A nanobody against the SH3 domain of ZO-3

The surface this nanobody covers is part strand and part loop, with hydrophobic side chains lying among charged ones. It belongs to the SH3 domain of the dog tight junction protein ZO-3. All structures and binding effects here come from computation, not measurement.

Target sequence: GDSFYIRTHFELEASPPSGLGFTRGDVFHVLDTLCPGPGPSGARGTHWLAVRMGRDLREQERGIIPNQSRAEQLA

Starting nanobody: QLQLVESGGGLVQAGGSLRLSCTASGSVDGMGWFRQGPGKEREFVASIDSGDGVLYYVDSVKGRFTISRDNAKNTLYLQMNSLKSEDTAVYYCAALEFLGIRVRLHWGKGTRVTVSS

Computed backbone of the complex, before any changes:
């Protein structure tokens, strides 16, 4: 998938080992929109591979976040 | 298309000072300075948090560099004092542009700073 940046509009607790938590207004660099999901099936289409961007404009931890469709269900 | 234009770079002797400027052509959110020295990866230098205005600096420049922003002129500044040879680099302005839920990270073309001994 394409690389792009987004900002979050809701809160989500982290879901270790790979699921990143966030609060409203966090910025993520989305690296892969075709990433397998977290369940045993690895189903695609619900999550993105992403890297958090900190206040210092540096990329921080890497993990998965809900894609736009899944985020709308959760928010 | 949003553009970032840096200026103020040049050749300066160690111990000297330079002031870098970066003017954004449109509305931007977070802004900061990065630099890339010869044979090195680009590294963070300083930023201003867009929400609370807190300033952050990499340790190697604390006490010597001062970042500031003039929102009326849409311009970010970096005052560099007590320059050292290790500060030699191309300095890049970076800025976040919010486009609804999308965010775009923009980079300037850079301004060269050379510190001679």
């Amino acid at each position: 998938g394409d690389s792009f940046y987004i900002r979050t509009h809701f809160e989500l607790e982290a879901s270790p080992p790979s699921g990143l938590g966030f609060t409203r207004g966090d910025v993520f660099h989305v690296l892969d929109t075709l990433c397998p999901g977290p369940g045993p099936s690895g189903a695609r289409g619900t999550h993105w591979l992403a890297v958090r961007m900190g206040r210092d404009l540096r990329e921080q931890e890497r993990g998965i976040i809900p894609n736009q469709s899944r985020a709308e269900q959760l928010a | 298309q949003l553009q970032l234009v840096e200026s103020g770079g040049g050749l300066v002797q160690a111990g000297g000072s330079l002031r870098l400027s970066c003017t954004a052509s449109g509305s931007v959110d977070g802004m900061g300075w990065f630099r890339q020295g010869p044979g090195k990866e680009r590294e963070f230098v300083a930023s201003i948090d867009s929400g609370d205005g807190v300033l952050y600096y990499v340790d190697s420049v604390k006490g010597r560099f001062t970042i500031s922003r003039d929102n009326a002129k849409n311009t970010l500044y970096l005052q560099m004092n007590s320059l050292k040879s290790e500060d030699t680099a191309v300095y890049y302005c970076a800025a976040l542009e919010f486009l609804g839920i999308r965010v775009r990270l923009h980079w300037g073309k850079g301004t060269r700073v050379t510190v001679s001994s």

Residues are numbered sequentially along each chain, not by an antibody scheme. At the start, binder Ile101 and Val103 form backbone hydrogen bonds with target strand residues Arg7 and Tyr5, respectively. Binder Leu96 rests against target Met53 and Leu57, while binder Asp49 and Asp52 form salt bridges with Arg55 in a target loop. Each mutant is made from, and compared with, the best design so far, called the baseline.

Q: Would you expect Ala94Trp + Val103Trp to destabilise the complex?

A: Yes, the predicted loss is large. In the baseline, binder Ala94 grazes target Leu57, and binder Val103 lies along target Tyr5, Ile6 and Arg7. Tryptophan may be too bulky at either site, but the mutant cannot be placed reliably on the target, so its contacts are unknown.

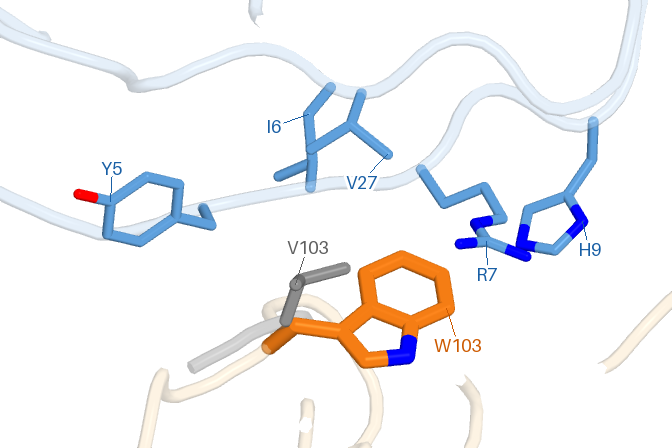
Val103Trp is shown with the old side chain in gray, the new one in orange, and target residues including Tyr5, Ile6 and Arg7 in blue. Only one of the repeated predictions is pictured each time, with dashes for its possible hydrogen bonds; a bond that most other predictions lack is treated as absent in the text.

Q: Is it correct to say that Phe98Trp + Arg102Val outperforms the baseline?

A: No, it is predicted to underperform. Binder Phe98 normally leans on target Arg7, while binder Arg102 only brushes target Tyr5. A larger ring could fit poorly, or valine could alter the binder's loop, but there is no dependable structure to tell us which.

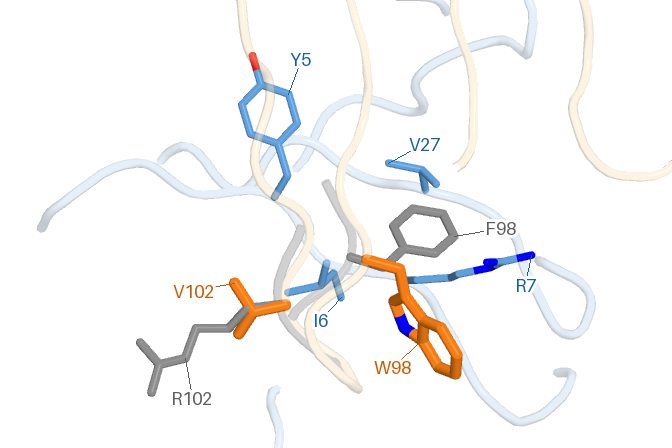
Phe98Trp + Arg102Val appears beside target Tyr5, Ile6, Arg7 and Val27.

Q: What does Ser47Asp + Val103Leu + Leu105Ile do to affinity?

A: Predicted affinity decreases. Binder Ser47 hydrogen-bonds to the backbone of target Arg55 and sits against target Asp56, so an aspartate here may meet charge repulsion. The other edits change the branching of side chains that cover target Tyr5. With the mutant's placement uncertain, any of them could be responsible.

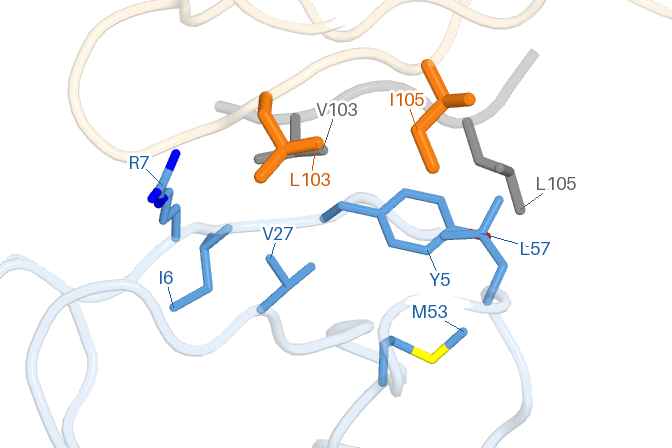
Val103Leu + Leu105Ile is drawn with target residues including Tyr5, Arg7 and Met53.

Q: Should Gly32Tyr + Ala94Trp destabilise the complex?

A: Yes, the complex is likely destabilised. Both small binder residues lie just within reach of target Leu57. Aromatic rings might seem a way to close that gap, yet no convincing bound arrangement emerges, perhaps because there is too little room.

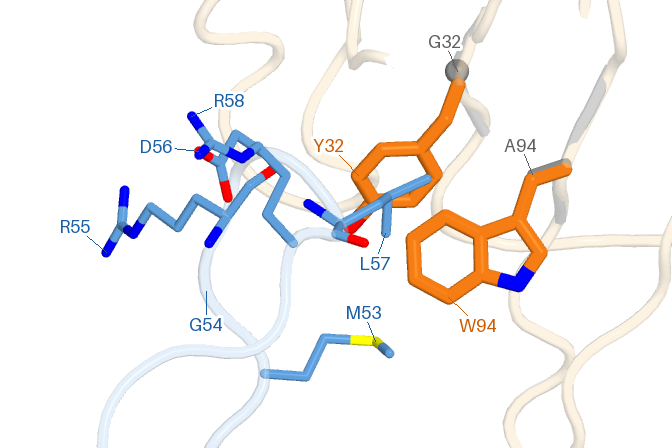
Gly32Tyr + Ala94Trp is laid onto the baseline pose beside target Met53 through Arg58.

Q: Does Gly51Ser + Arg104Glu outperform the baseline in binding the target?

A: Yes, it is predicted to, and both edits are carried forward. Binder Ser51 now skims target Arg55, while binder position 104 has no steady contact before or after. Elsewhere, binder Tyr56 meets target Arg58 and binder Val103 reaches target Val27, although binder Asp49 loses its salt bridge. These mixed changes offer no clear explanation, though a more negative binder may suit this arginine-rich site.

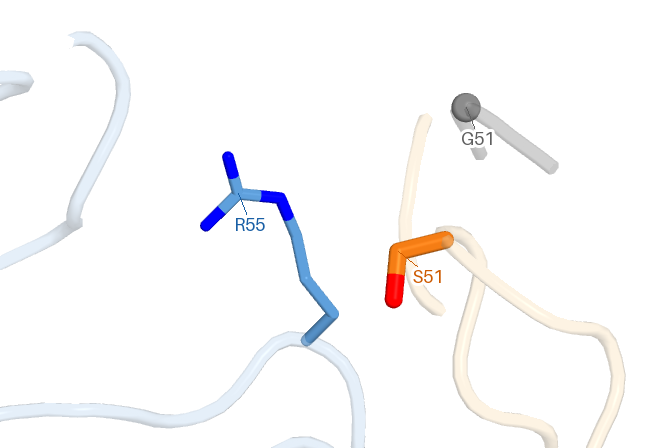
Gly51Ser is shown with target Arg55.

Q: How does Gly30Arg + Ile48Pro affect affinity?

A: Computed affinity increases, and this mutant becomes the baseline. Where glycine hardly reached the target, binder Arg30 hydrogen-bonds to the backbones of target Gly25, Met53 and Gly54 and lies against its Val27, Arg55 and Leu57. These gains plausibly outweigh the nearby positive charge of target Arg55. Binder Pro48 makes no lasting contact, but its contribution cannot be separated from the arginine's.

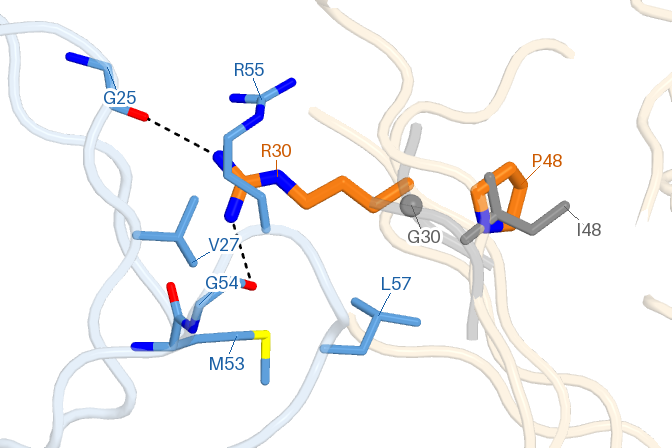
Gly30Arg + Ile48Pro appears with target Gly25, Val27, Met53, Gly54, Arg55 and Leu57.

Q: Would you expect Arg30Pro + Ser47Lys to make the complex less stable?

A: Yes, likely far less stable. Proline cannot supply the side-chain hydrogen bonds of binder Arg30, and it constrains the backbone. Lysine might look a good partner for target Asp56, but it is much longer than the serine that sits there. No reliable pose is available to test either idea.

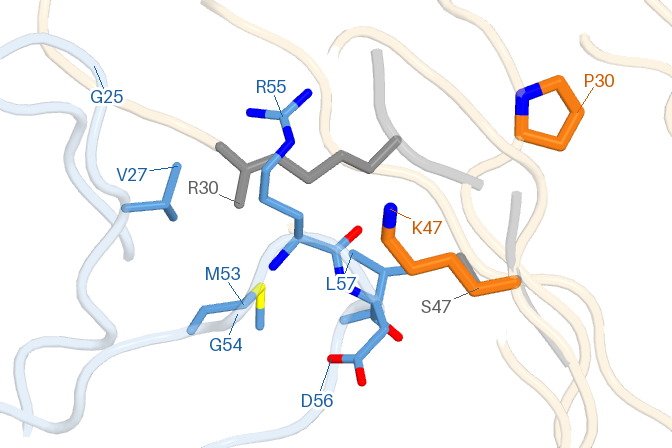
Arg30Pro + Ser47Lys is laid onto the baseline pose near target residues including Val27, Arg55 and Asp56.

Q: Is it fair to say that Leu96Tyr + Gly100Tyr outperforms the baseline?

A: No, it is predicted to fall far short. Binder Leu96 nestles among target Val27, Met53 and Leu57, and the backbone of binder Gly100 hydrogen-bonds to target Arg7. The new contacts are unresolved, but tyrosine may crowd the hydrophobic patch or restrict a turn that glycine allows.

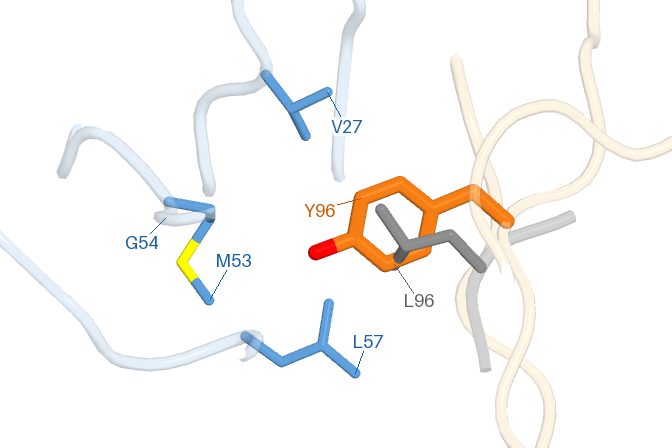
Leu96Tyr is drawn with target Val27, Met53, Gly54 and Leu57.

Q: What is the effect of Leu96Trp + Gly100Glu + Ile101Tyr on affinity?

A: Modelled affinity drops sharply. The same two binder positions change, along with Ile101, which lies against target Ile6 and His9. Any attraction between the new glutamate and target Arg7 fails to rescue the combination. Excess bulk is again a reasonable suspect, though the mutant has no trustworthy placement.

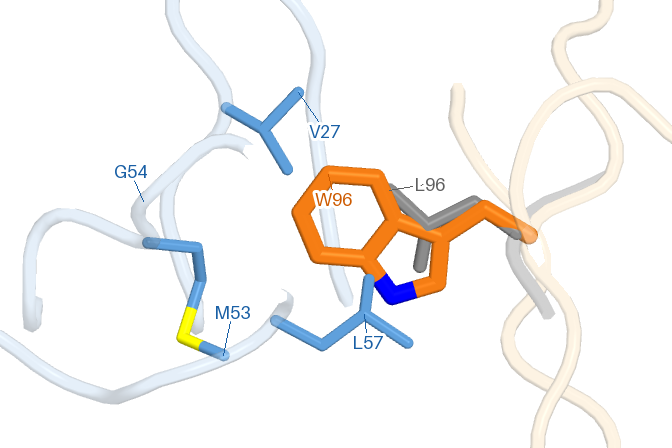
Leu96Trp is shown beside target Val27, Met53, Gly54 and Leu57.

Q: Would Ser47His + Leu105Asn destabilise the complex?

A: Yes, severely, according to the prediction. Histidine puts a ring where binder Ser47 meets target Asp56, and asparagine puts a polar amide where binder Leu105 covers target Tyr5. Crowding and lost hydrophobic contact are both plausible, but the bound structure is too uncertain to confirm either.

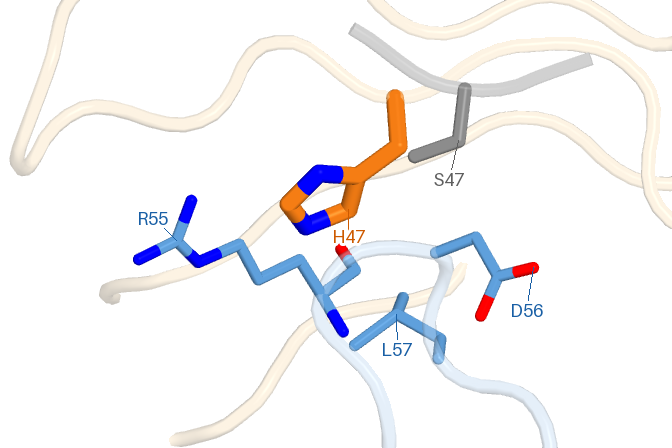
Ser47His appears with target Arg55, Asp56 and Leu57.

Q: Is it correct that Ser50Asn + Tyr56Phe outperforms the baseline?

A: No, predicted performance is on par, and the baseline stays. Binder position 50 gives up only a glancing contact with target Arg55. Binder Phe56 rests on target Asp56 just as the tyrosine does, which suggests that the hydroxyl adds little in this setting.

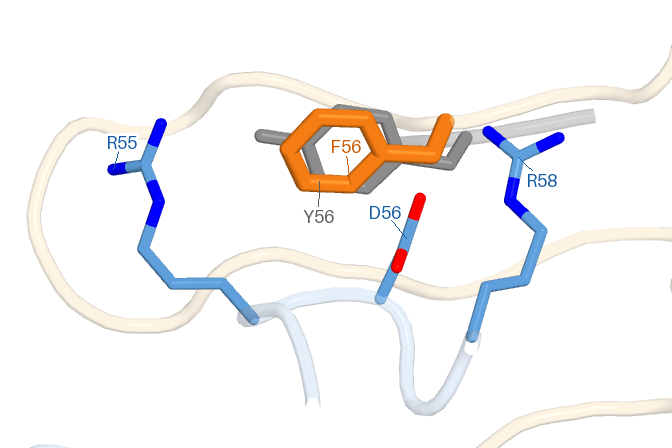
Tyr56Phe is drawn with target Arg55, Asp56 and Arg58.

Q: How would you evaluate the effect of Pro48Ile + Ser50Leu + Ser51Asp on affinity?

A: Predicted affinity increases, making this the baseline, with isoleucine back at binder position 48. None of the new residues touches the target steadily, and the hydrogen bond from binder Ser51 to target Arg55 disappears. However, binder Asp52 gains a salt bridge to that arginine, and binder Ser47 bonds to the backbone of target Asp56 and meets target Leu57. Binder Arg30 lets go of target Gly25, Val27 and Met53. The benefit seems indirect, perhaps through the shape or charge of the edited loop.

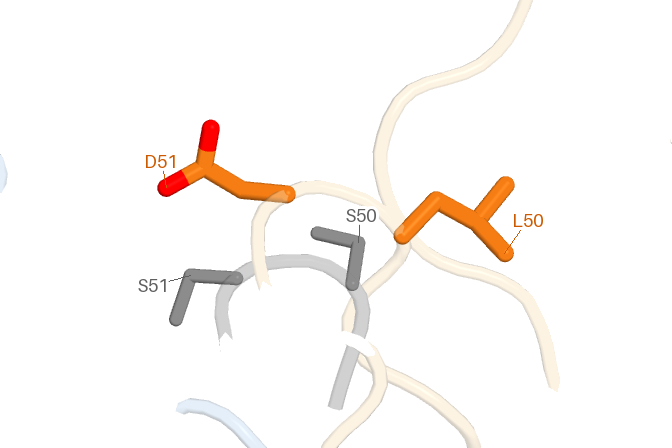
Ser50Leu + Ser51Asp is shown with the old binder laid onto the new pose and no target residue near enough to draw.

Q: Do you expect Asp49Asn + Val103Thr to destabilise the complex?

A: Yes, it is likely much less stable. Neutral Asn49 in the binder loses the salt bridge to target Arg55. Binder Thr103 keeps its backbone bond and contact with target Tyr5 but no longer covers target Ile6 and Arg7. Both edits nearly preserve shape, so charge at the first site, hydrophobicity at the second, or both appear to matter.

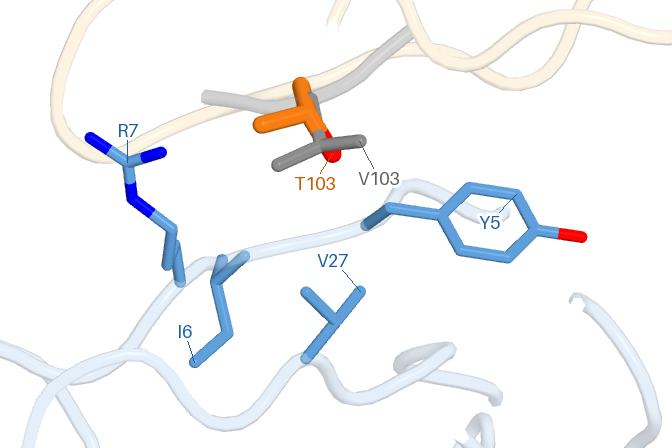
Val103Thr appears beside target Tyr5, Ile6, Arg7 and Val27.

Q: Does Gly32Trp + Gly100Thr do better than the baseline?

A: No, its computed binding is far worse. Binder Trp32 bonds to the backbone of target Arg55 and presses on target Leu57, while binder Thr100 loses glycine's faint contacts with target Arg7 and His9. The whole binder shifts, gaining a salt bridge from its Asp29 to target Arg7 but losing contacts that its Arg30, Phe44 and Ser47 make with the target loop. Local gains seem to come at the expense of overall fit.

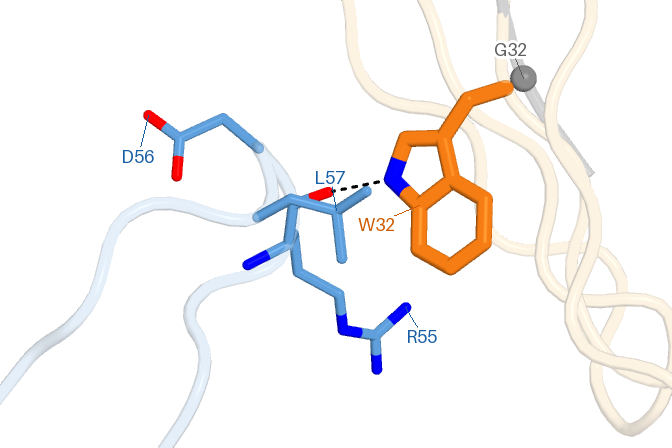
Gly32Trp is drawn with target Arg55, Asp56 and Leu57, the old binder laid onto the new pose.

Q: What happens to affinity with Arg30Leu + Arg102Lys?

A: It is predicted to fall steeply. Binder Leu30 still lies against target Arg55 and Leu57 and even removes a meeting of like charges. Binder Lys102 brushes target Tyr5 much as arginine does. The contacts do not explain this result.

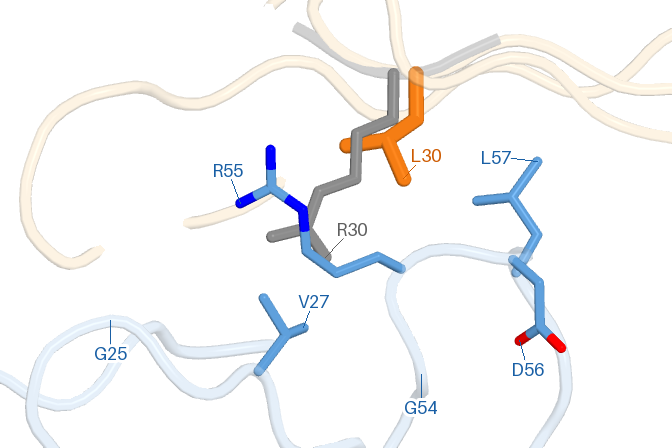
Arg30Leu is shown among target residues including Val27, Arg55 and Leu57.

Q: Would you expect Gly32Met + Tyr56Asp + Val103Tyr to destabilise the complex?

A: Yes, the modelled loss is large. Binder Met32 gains contact with target Leu57, and binder Tyr103 retains valine's strand contacts. But binder Tyr56 by now hydrogen-bonds to target Arg55 and covers both it and target Asp56, and its replacement keeps almost none of this. The pose also shifts, again with a larger residue at binder position 32, which hints that bulk there displaces the binder.

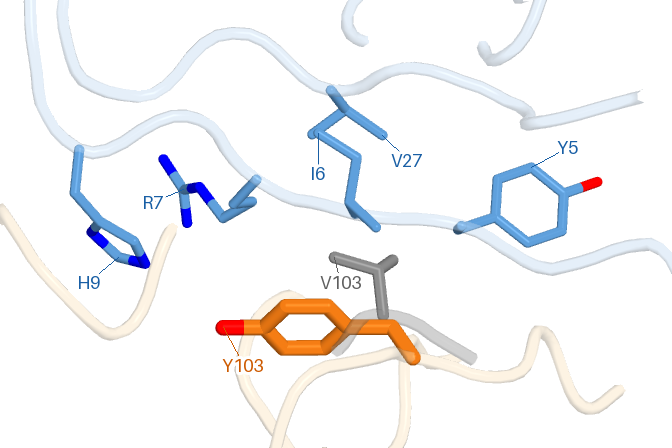
Val103Tyr appears with target Tyr5, Ile6, Arg7, His9 and Val27.

Q: Can we say that Ile101Asp + Leu105Trp outperforms the baseline?

A: No, it is expected to underperform. Binder Asp101 keeps the backbone bond to target Arg7 but loses contact with target Ile6. Binder Trp105 adds a hydrogen bond to target Tyr5 and reaches target Met53 and Leu57, while binder Leu96 parts from that methionine. The added contacts apparently do not repay the lost hydrophobic ones.

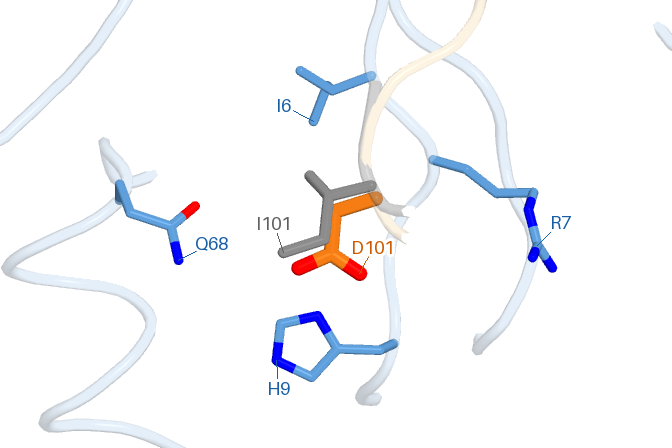
Ile101Asp is drawn with target Ile6, Arg7, His9 and Gln68.

Q: How does affinity respond to Arg30Thr + Asp49Gly + Ile101Leu?

A: Computed affinity decreases. Binder Thr30 holds target Leu57 but not target Arg55, and binder Gly49 has no side chain to form the salt bridge. Binder Leu101, although hydrophobic, also loses target Ile6, suggesting that isoleucine's shape matters for that contact. Any of these losses could contribute.

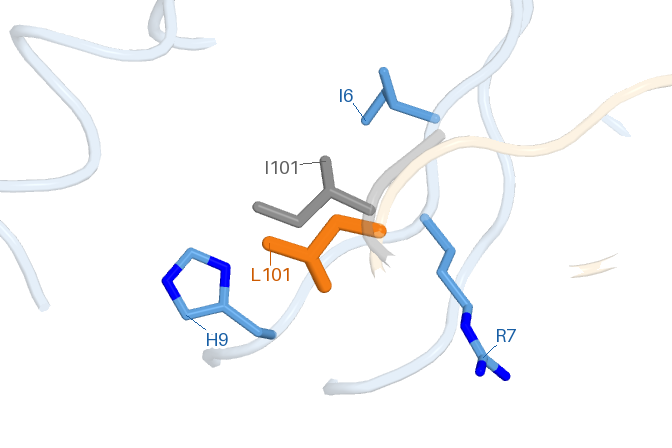
Ile101Leu is shown beside target Ile6, Arg7 and His9.

Q: Should Arg30Gly + Met31Glu + Leu105Lys make the complex less stable?

A: Yes, it is likely destabilised. Binder Gly30 gives up target Arg55 and scarcely reaches target Leu57, which binder position 31 grazes before and after. Binder Lys105 still covers target Tyr5 and adds target Met53. The cost may lie in the missing arginine or in placing charges beside a hydrophobic patch.

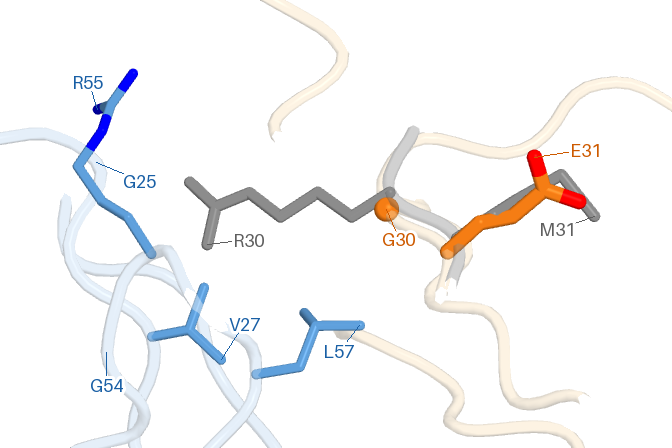
Arg30Gly + Met31Glu appears with target residues including Val27, Arg55 and Leu57.

The best design overall is the baseline set by Pro48Ile + Ser50Leu + Ser51Asp, which differs from the start by Gly30Arg + Ser50Leu + Gly51Asp + Arg104Glu. Its predicted binding is far better than that of the starting nanobody, and its interface is modelled with moderate confidence.

Final sequence: QLQLVESGGGLVQAGGSLRLSCTASGSVDRMGWFRQGPGKEREFVASIDLDDGVLYYVDSVKGRFTISRDNAKNTLYLQMNSLKSEDTAVYYCAALEFLGIRVELHWGKGTRVTVSS

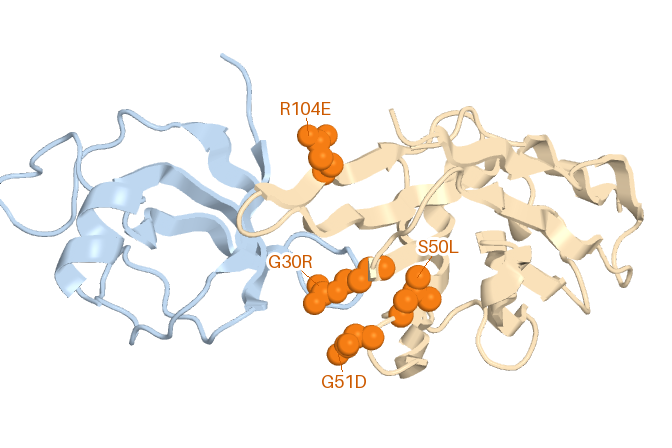
The whole final complex shows the target in pale blue, the binder in pale orange, and side chains that differ from the start as orange spheres.

What, then, does this target want? Along its strand, the predictions favor backbone pairing supported by branched hydrophobic side chains: binder Ile101 against target Ile6 and His9, and binder Val103 against target Tyr5, Ile6 and Arg7. Beside them, binder Leu105 covers target Tyr5, the ring of binder Phe98 meets target Arg7 and Val27, and binder Leu96 fits against target Met53 and Leu57.

Around target Arg55, the predictions favor acidic binder residues at 49 and 52, an aromatic ring at 56 and, despite its charge, arginine at 30. Binder Phe34, Phe44 and the small Ser47 cover the adjoining stretch of target loop. The predictions weigh against bulk at binder positions 32 and 94, aromatic rings at 96, replacing Ser47 or Gly100, and polar side chains at 101, 103 or 105. Each of those edits comes in company with others, so these are patterns to avoid rather than proven faults of single residues.